Side-chain changes in an antibody against the bleomycin resistance protein

A lysine projecting from a helix, met by three antibody aspartates, marked this site on the bacterial bleomycin resistance protein. The binder was an antibody Fv. All structures and binding changes described here came from computational prediction, and none was observed in an experiment.

Target sequence: MLGAINHIAICVANLKKSDEFWKPLMDFLGYERTLNSEAISVWESKSTGSATNFWQAKEDHEYKYYAPGLHHIAFNAEQKSEVDDFFNLLQKVGAQVLDTPAKYDHYEPDYYAVYFKDINGFKIELAYTPSAVVNGPKK

Starting design: VH: QVQLQESGPGLVKPSQTLSLTCTVSGYSISGLYYWNWIRQHPGKGLEWIGYIDSDGDTNYNPSLKSRVTISRDTSKNQFSLKLSSVTAADTAVYYCARLFDDLSYWGQGTLVTVSS VL: DVVMTQSPLSLPVTLGQPASISCRSSQSLKHKYGEWLIEWFQQRPGQSPRLLIYGLSNRASGVPDRFSGSGSGTDFTLKISRVEAEDVGVYYCYQDLNGLKTFGQGTKLEIK

A model of the two together, with the target as the first chain:
């Protein structure tokens, strides 16, 4: 599909620790690790073929939320139950939950999401959005 | 500035254990990266021996794995190589190195001779 | 294990002339979303190795632009456009796929 995100590449502070943190989450999200080196870890989606890449940062400085750069990343959920199940996984692995599963009807009716902070301080979302679940092009 | 320096005996008798230490300055070995041992036989090429990472986990060259132990002392910022049951075939210049793209650094190397 | 095979093993070159060193890997060193996992090291006589090229074609800091790296999946080339006297030494290709590190056999460059 023209314009779909092919992949996202994110610099992380400690690749080994970031990859360990993300592995159970990526497994839940349907990703498979297809490369693991000292410089990069690549996770490819089994359902879409898109990828999330973690790159080892070469500079030792702090990620700054609301500075120019990453604000957050949202992964897709096909059902509300997947958001709830992911929340249970987040608690099991001890991730910092920012907002527990809730509706956000002011974004879109029946929008349902959970937010957490990863080991690097990145804001991450898993969202069920009814309009995104409707398969195929919108127009 | 990151610097690595090998130290240890230059002469080891056959069947004994070769023991070398790498002292690192300018970066903590428990911070990041992989801390490697590499050797070079006289007139021959480079052979990777193994590494110890910032968490103390190790990985070894399969051809040497049965004889290699790499360990660390984080209080001294040092990591060490032990190679057991040495023979004359283990005579080489031994290097310690951090290998990570343009952030790679090598020690000066130390010759270890295995001779009776 | 990934095997790295260099040719030639000995390379006599006239000053000012180009030089070319080949390296072949037993597995692809390219990942569709990652950088190339091929590097080149130079070892001058009596010195420790130093990095020349990483990620297929990126020159390390302080490496003259007469050095260049290129290649495809399993076949790689280091080129020196005009050999200078300080280029004498042994050149190694290197790979770091899956955490097991291997070097090629080395190519000894000499001025004839």

Numbering is sequential along each chain. Binder residues are labelled heavy or light, and unlabelled residues belong to the target. At the start, that lysine, K16, paired with CDR-H2, while CDR-H3 met loop residues E38, A39 and K58, and CDR-L1 lay across the target's strands.

1. Heavy L32I/D53Y changed a CDR-H1 leucine resting on N14 and a CDR-H2 aspartate salt-bridged to K16. Computed binding went down sharply from the starting design, which remained the current lead. No reliable pose emerged, but removing a negative charge beside K16 was a plausible cost.

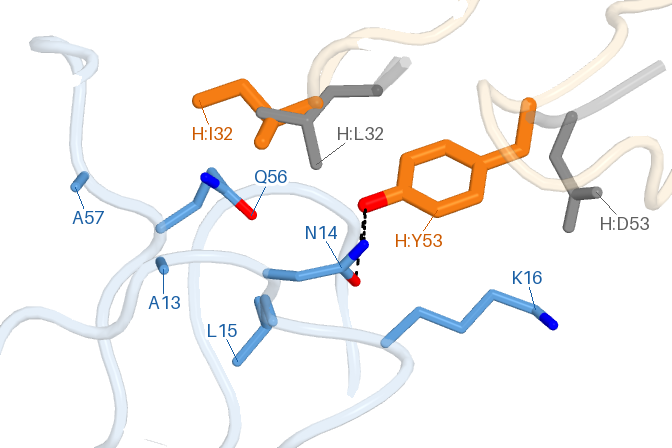
Heavy L32I/D53Y near N14 and K16, with old side chains gray, new ones orange and target residues blue. In every panel, a dashed line is a polar contact in that particular model; some don't hold up in repeat predictions, and the text doesn't count them.

2. Heavy D55Y/L103W came with light K32Y/N98Q. Heavy D55 had paired with K16 and K17, heavy L103 had touched K58, light K32 had paired with E44, and light N98 had grazed N36. The variant was far inferior by the score. Its placement was uncertain, though aromatic rings could not have replaced the lost charge pairs.

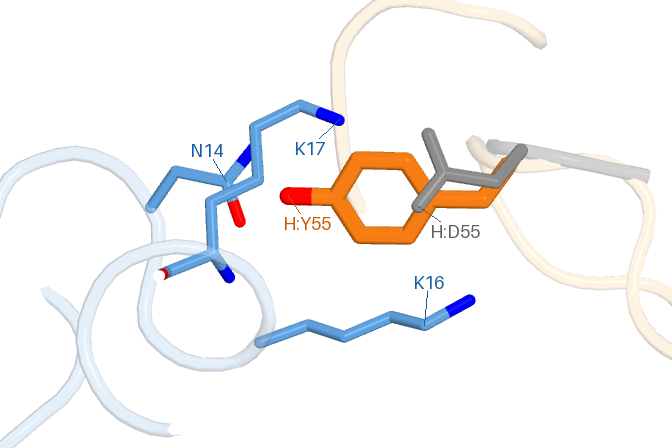
Heavy D55Y near N14, K16 and K17, laid onto the earlier design's pose.

3. Heavy F100W/L103M altered two CDR-H3 residues touching K58, the phenylalanine also lying against E38, A39 and Q56. The pair was expected to hurt badly. The model could not settle on a pose; tryptophan may have been too bulky here.

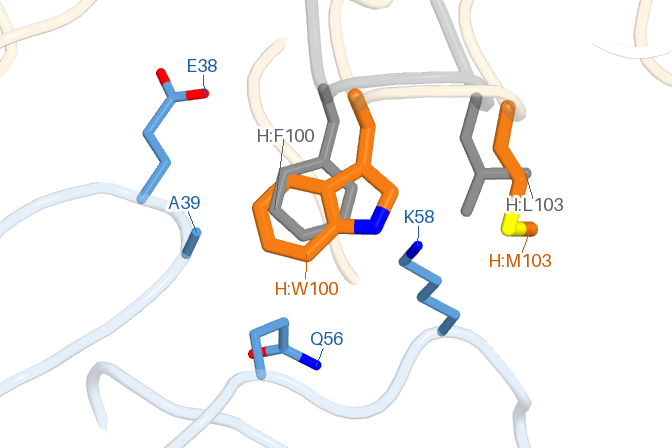
Heavy F100W/L103M beside E38, A39, Q56 and K58.

4. Heavy F100A removed the same ring, while light G34A/K101E changed a glycine skimming I40 and W55 and a lysine paired with E38. Computed binding fell steeply. No dependable contacts could be read, but the charge reversal probably set up repulsion with E38.

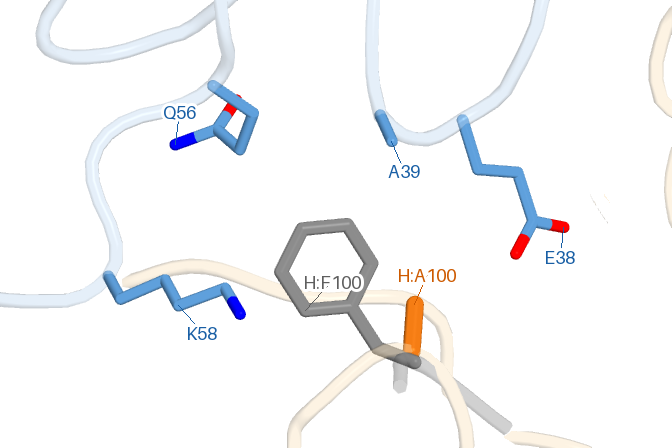
Heavy F100A beside E38, A39, Q56 and K58.

5. Heavy D55N/D57V neutralized two partners of K16, and light G34N/Y54A changed marginal contacts with I40, W55 and K58. By the score, this was much inferior. The geometry was unresolved, but since asparagine keeps aspartate's shape, lost charge was a reasonable suspect.

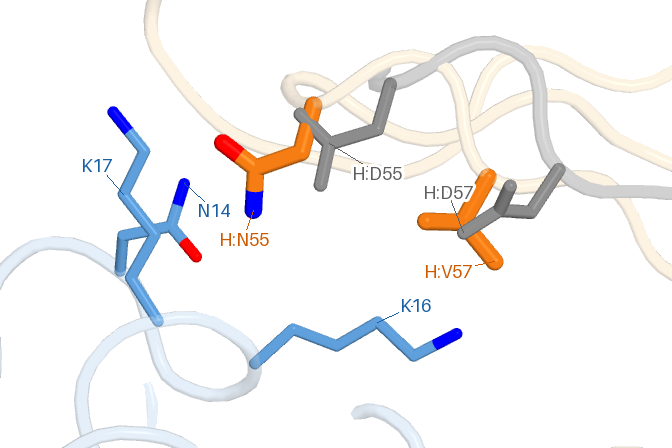
Heavy D55N/D57V near N14, K16 and K17.

6. Heavy D53P/D55Q replaced another pair of the aspartates around K16, and light Y54N changed a framework residue at the edge of K58. Computed binding went far down, with no trustworthy pose. Besides the loss of charge, proline may have distorted CDR-H2.

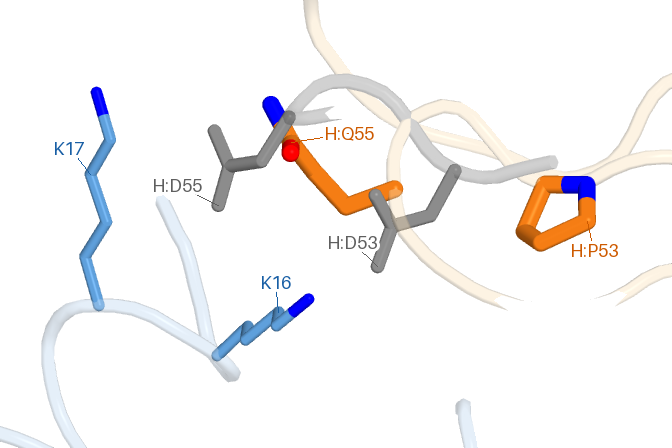
Heavy D53P/D55Q next to K16 and K17.

7. Heavy D53V removed one partner of K16, while light D96E lengthened a CDR-L3 acid already near E38. These changes were expected to hurt greatly. The complex could not be modelled reliably, and either a lost salt bridge or stronger repulsion could have been responsible.

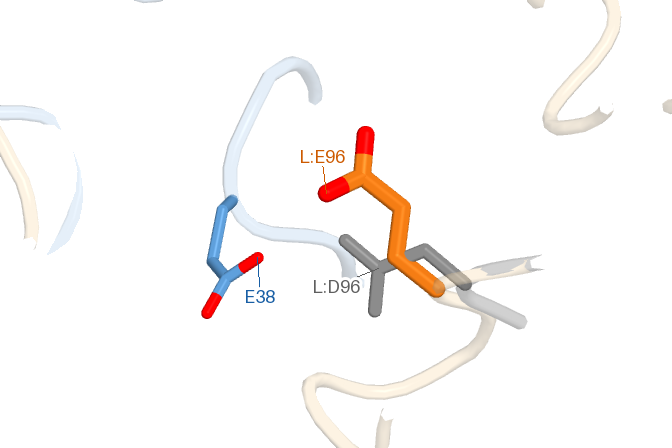
Light D96E next to E38.

8. Light Y33L/E35Y/N98Y replaced a tyrosine that lay on H7, V42, E44 and A51 and hydrogen-bonded to G49 and N53, a glutamate against W55, and an asparagine grazing N36. The result was inferior by the score, so the starting design stayed the current lead. The pose was again uncertain; leucine perhaps covered the strands less well than a flat ring.

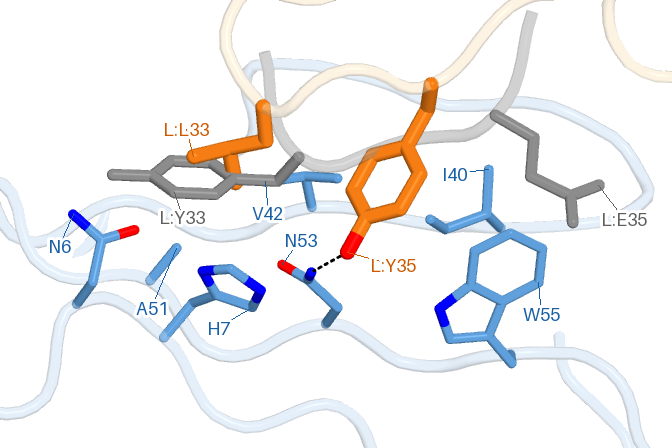
Light Y33L/E35Y among H7, V42, A51, N53 and W55.

9. Heavy Y34H/S54Y changed a tyrosine lying against E38 and a serine with no steady contact, while light Y33F removed the hydroxyl from the ring on the strands. Computed binding went up, and this became the current lead. Heavy H34 hydrogen-bonded to E38, and heavy Y54 hydrogen-bonded to N14 while leaning on N14 and K16. Light F33 lost the G49 bond but kept its packing, and light L37 and light N98 gained contacts along L35 to S37. The added hydrogen bonds and packing probably helped, though no single change was isolated.

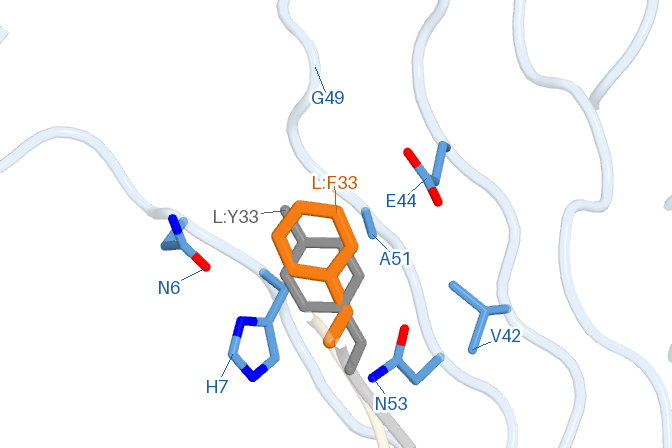
Light Y33F among H7, V42, E44, G49, A51 and N53.

10. Heavy L103Y enlarged the leucine against K58, and light L97K put a charge where leucine had brushed L35 and N36. The variant was far inferior to the current lead by the score. The tyrosine still touched K58, but that lysine lost its packing with heavy D101 and its salt bridge with heavy D102, suggesting that the ring disturbed its neighbours.

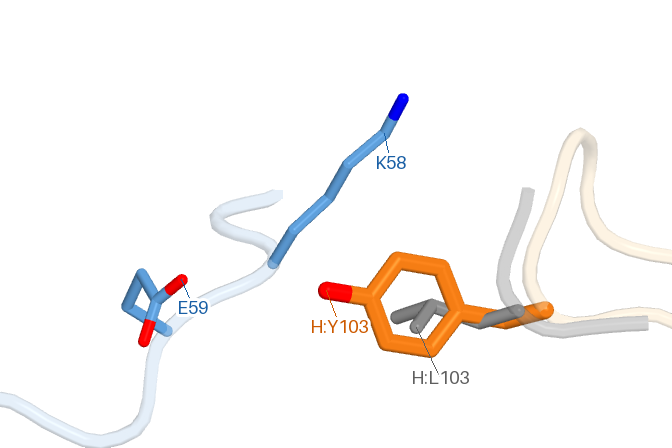
Heavy L103Y beside K58 and E59.

11. Heavy F100L shrank the residue touching E38, A39, Q56 and K58, and light L29S changed one with no steady contact. Together they were expected to help, and both entered the current lead. Heavy L100 kept only E38 and A39. Light W36 gained I40 and W55, and light D96 gained S37, while light F33 lost N6, E44 and A51. The antibody may have settled differently, but this exchange of contacts did not clearly explain the gain.

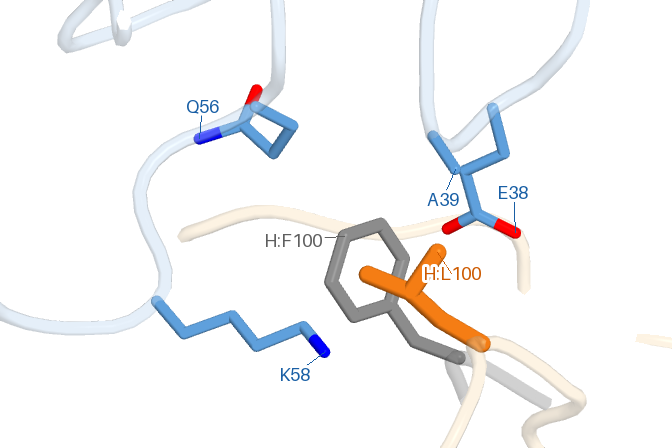
Heavy F100L beside E38, A39, Q56 and K58.

12. Heavy Y33L/Y54D/L103F changed a tyrosine grazing E38, the tyrosine on N14 and K16, and the leucine on K58. Computed binding dropped heavily. Heavy D54 kept a hydrogen bond to N14 but lost the packing, and heavy F103 made no steady contact. A regained salt bridge between heavy D55 and K17 apparently could not make up for the lost nonpolar contact.

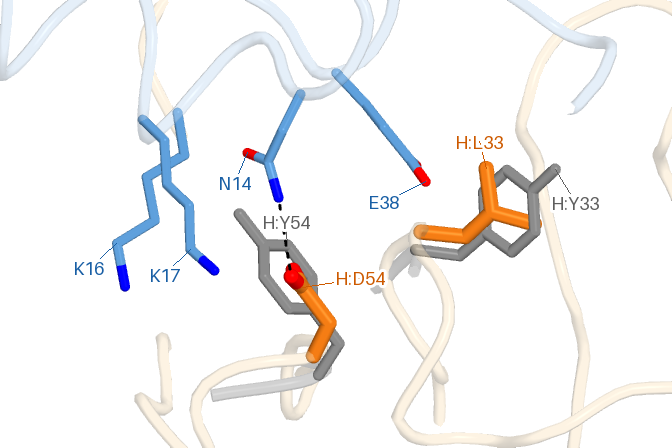
Heavy Y33L/Y54D near N14, K16, K17 and E38.

13. Heavy Y33W/Y54V/L100Y/D101Y changed those same two tyrosines, the leucine on E38 and A39, and an aspartate paired with K58. This combination was inferior by the score. Heavy W33 reached Q56, heavy Y100 added Q56 and K58, and heavy Y101 lay on A39 and W55, but heavy V54 had no steady partner. Losing a K58 salt bridge and the ring over N14 and K16 seemingly outweighed the new packing.

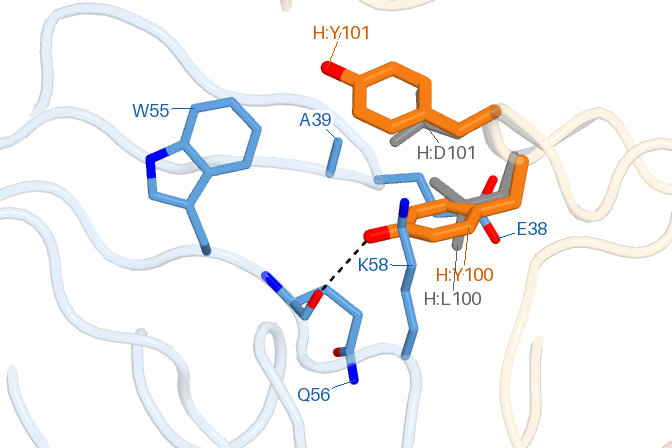
Heavy L100Y/D101Y among E38, A39, W55, Q56 and K58.

14. Heavy L32Q came with light H31G/G34S/L56A. Heavy L32 had only brushed A13, N14 and Q56, whereas light H31 had hydrogen-bonded to T34 and E44 and pressed on T34, L35 and V42. Light G34 had skimmed L35, and light L56 had no steady contact. Computed binding rose, and all four changes joined the current lead. Heavy Q32 hydrogen-bonded to the A13 backbone and rested on Q56. Light G31 and light S34 made little contact, but the light K32 backbone bonded to E44, and light F33 settled against N53. Glutamine's polar reach and a more adaptable CDR-L1 may both have contributed.

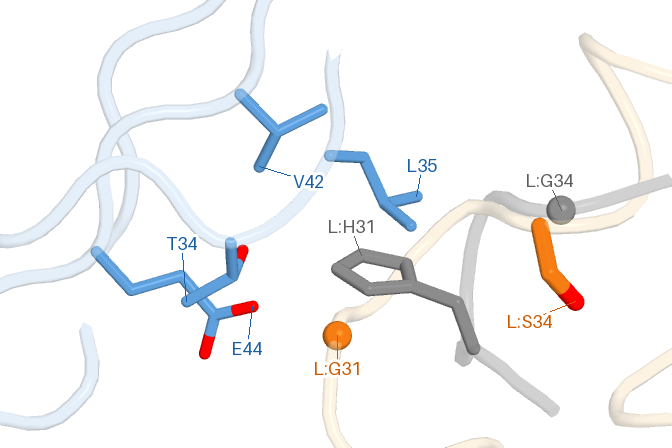
Light H31G/G34S near T34, L35, V42 and E44.

15. Heavy D55H/L100V changed a salt-bridge partner of K16 and the leucine on E38 and A39. The pair was expected to hurt severely and was not kept. Heavy H55 merely grazed N14 and K17, and heavy V100 no longer reached A39, so lost charge and shorter reach were both plausible causes.

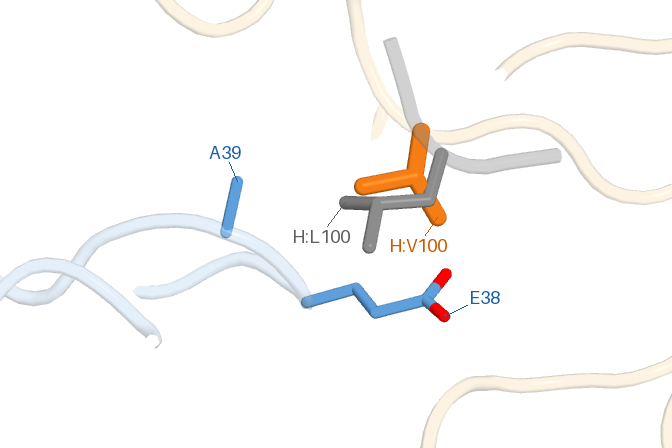
Heavy L100V beside E38 and A39.

Variant 14 was the best overall, far superior to the start by the score and with a confidently predicted interface. It carried heavy L32Q/Y34H/S54Y/F100L and light L29S/H31G/Y33F/G34S/L56A.

Final design: VH: QVQLQESGPGLVKPSQTLSLTCTVSGYSISGQYHWNWIRQHPGKGLEWIGYIDYDGDTNYNPSLKSRVTISRDTSKNQFSLKLSSVTAADTAVYYCARLLDDLSYWGQGTLVTVSS VL: DVVMTQSPLSLPVTLGQPASISCRSSQSSKGKFSEWLIEWFQQRPGQSPRLLIYGASNRASGVPDRFSGSGSGTDFTLKISRVEAEDVGVYYCYQDLNGLKTFGQGTKLEIK

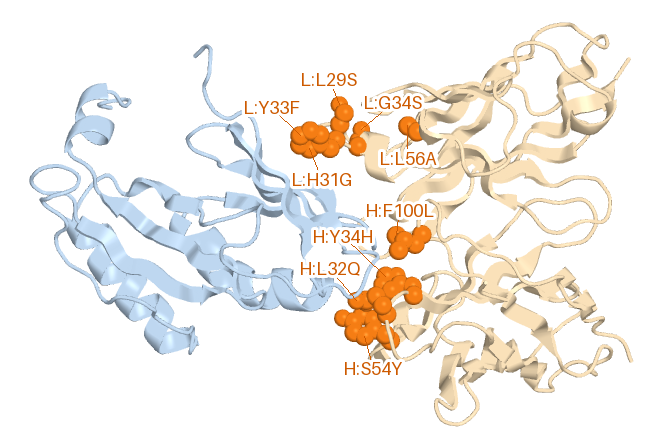
The whole final complex, with the target pale blue, the binder pale orange and side chains that differ from the start as orange spheres.

The predictions favored a binder that matched the site's charges: aspartates at heavy 53, 55 and 57 around K16, aspartates at heavy 101 and 102 against K58, and lysine at light 101 opposite E38. Beside these, they favored hydrogen bonding and packing from glutamine at heavy 32, histidine at heavy 34 and tyrosine at heavy 54. Leucine was preferred at heavy 100 and 103, and the strands were covered by light F33, light W36 and light L37.

Variants fared worse when they removed an acid facing K16 or K58, reversed the charge facing E38, put a ring at heavy 103, dropped the ring at heavy 54 or light 33, or cut heavy 100 below the size of leucine. Because every variant combined several changes, each of these preferences remained an inference.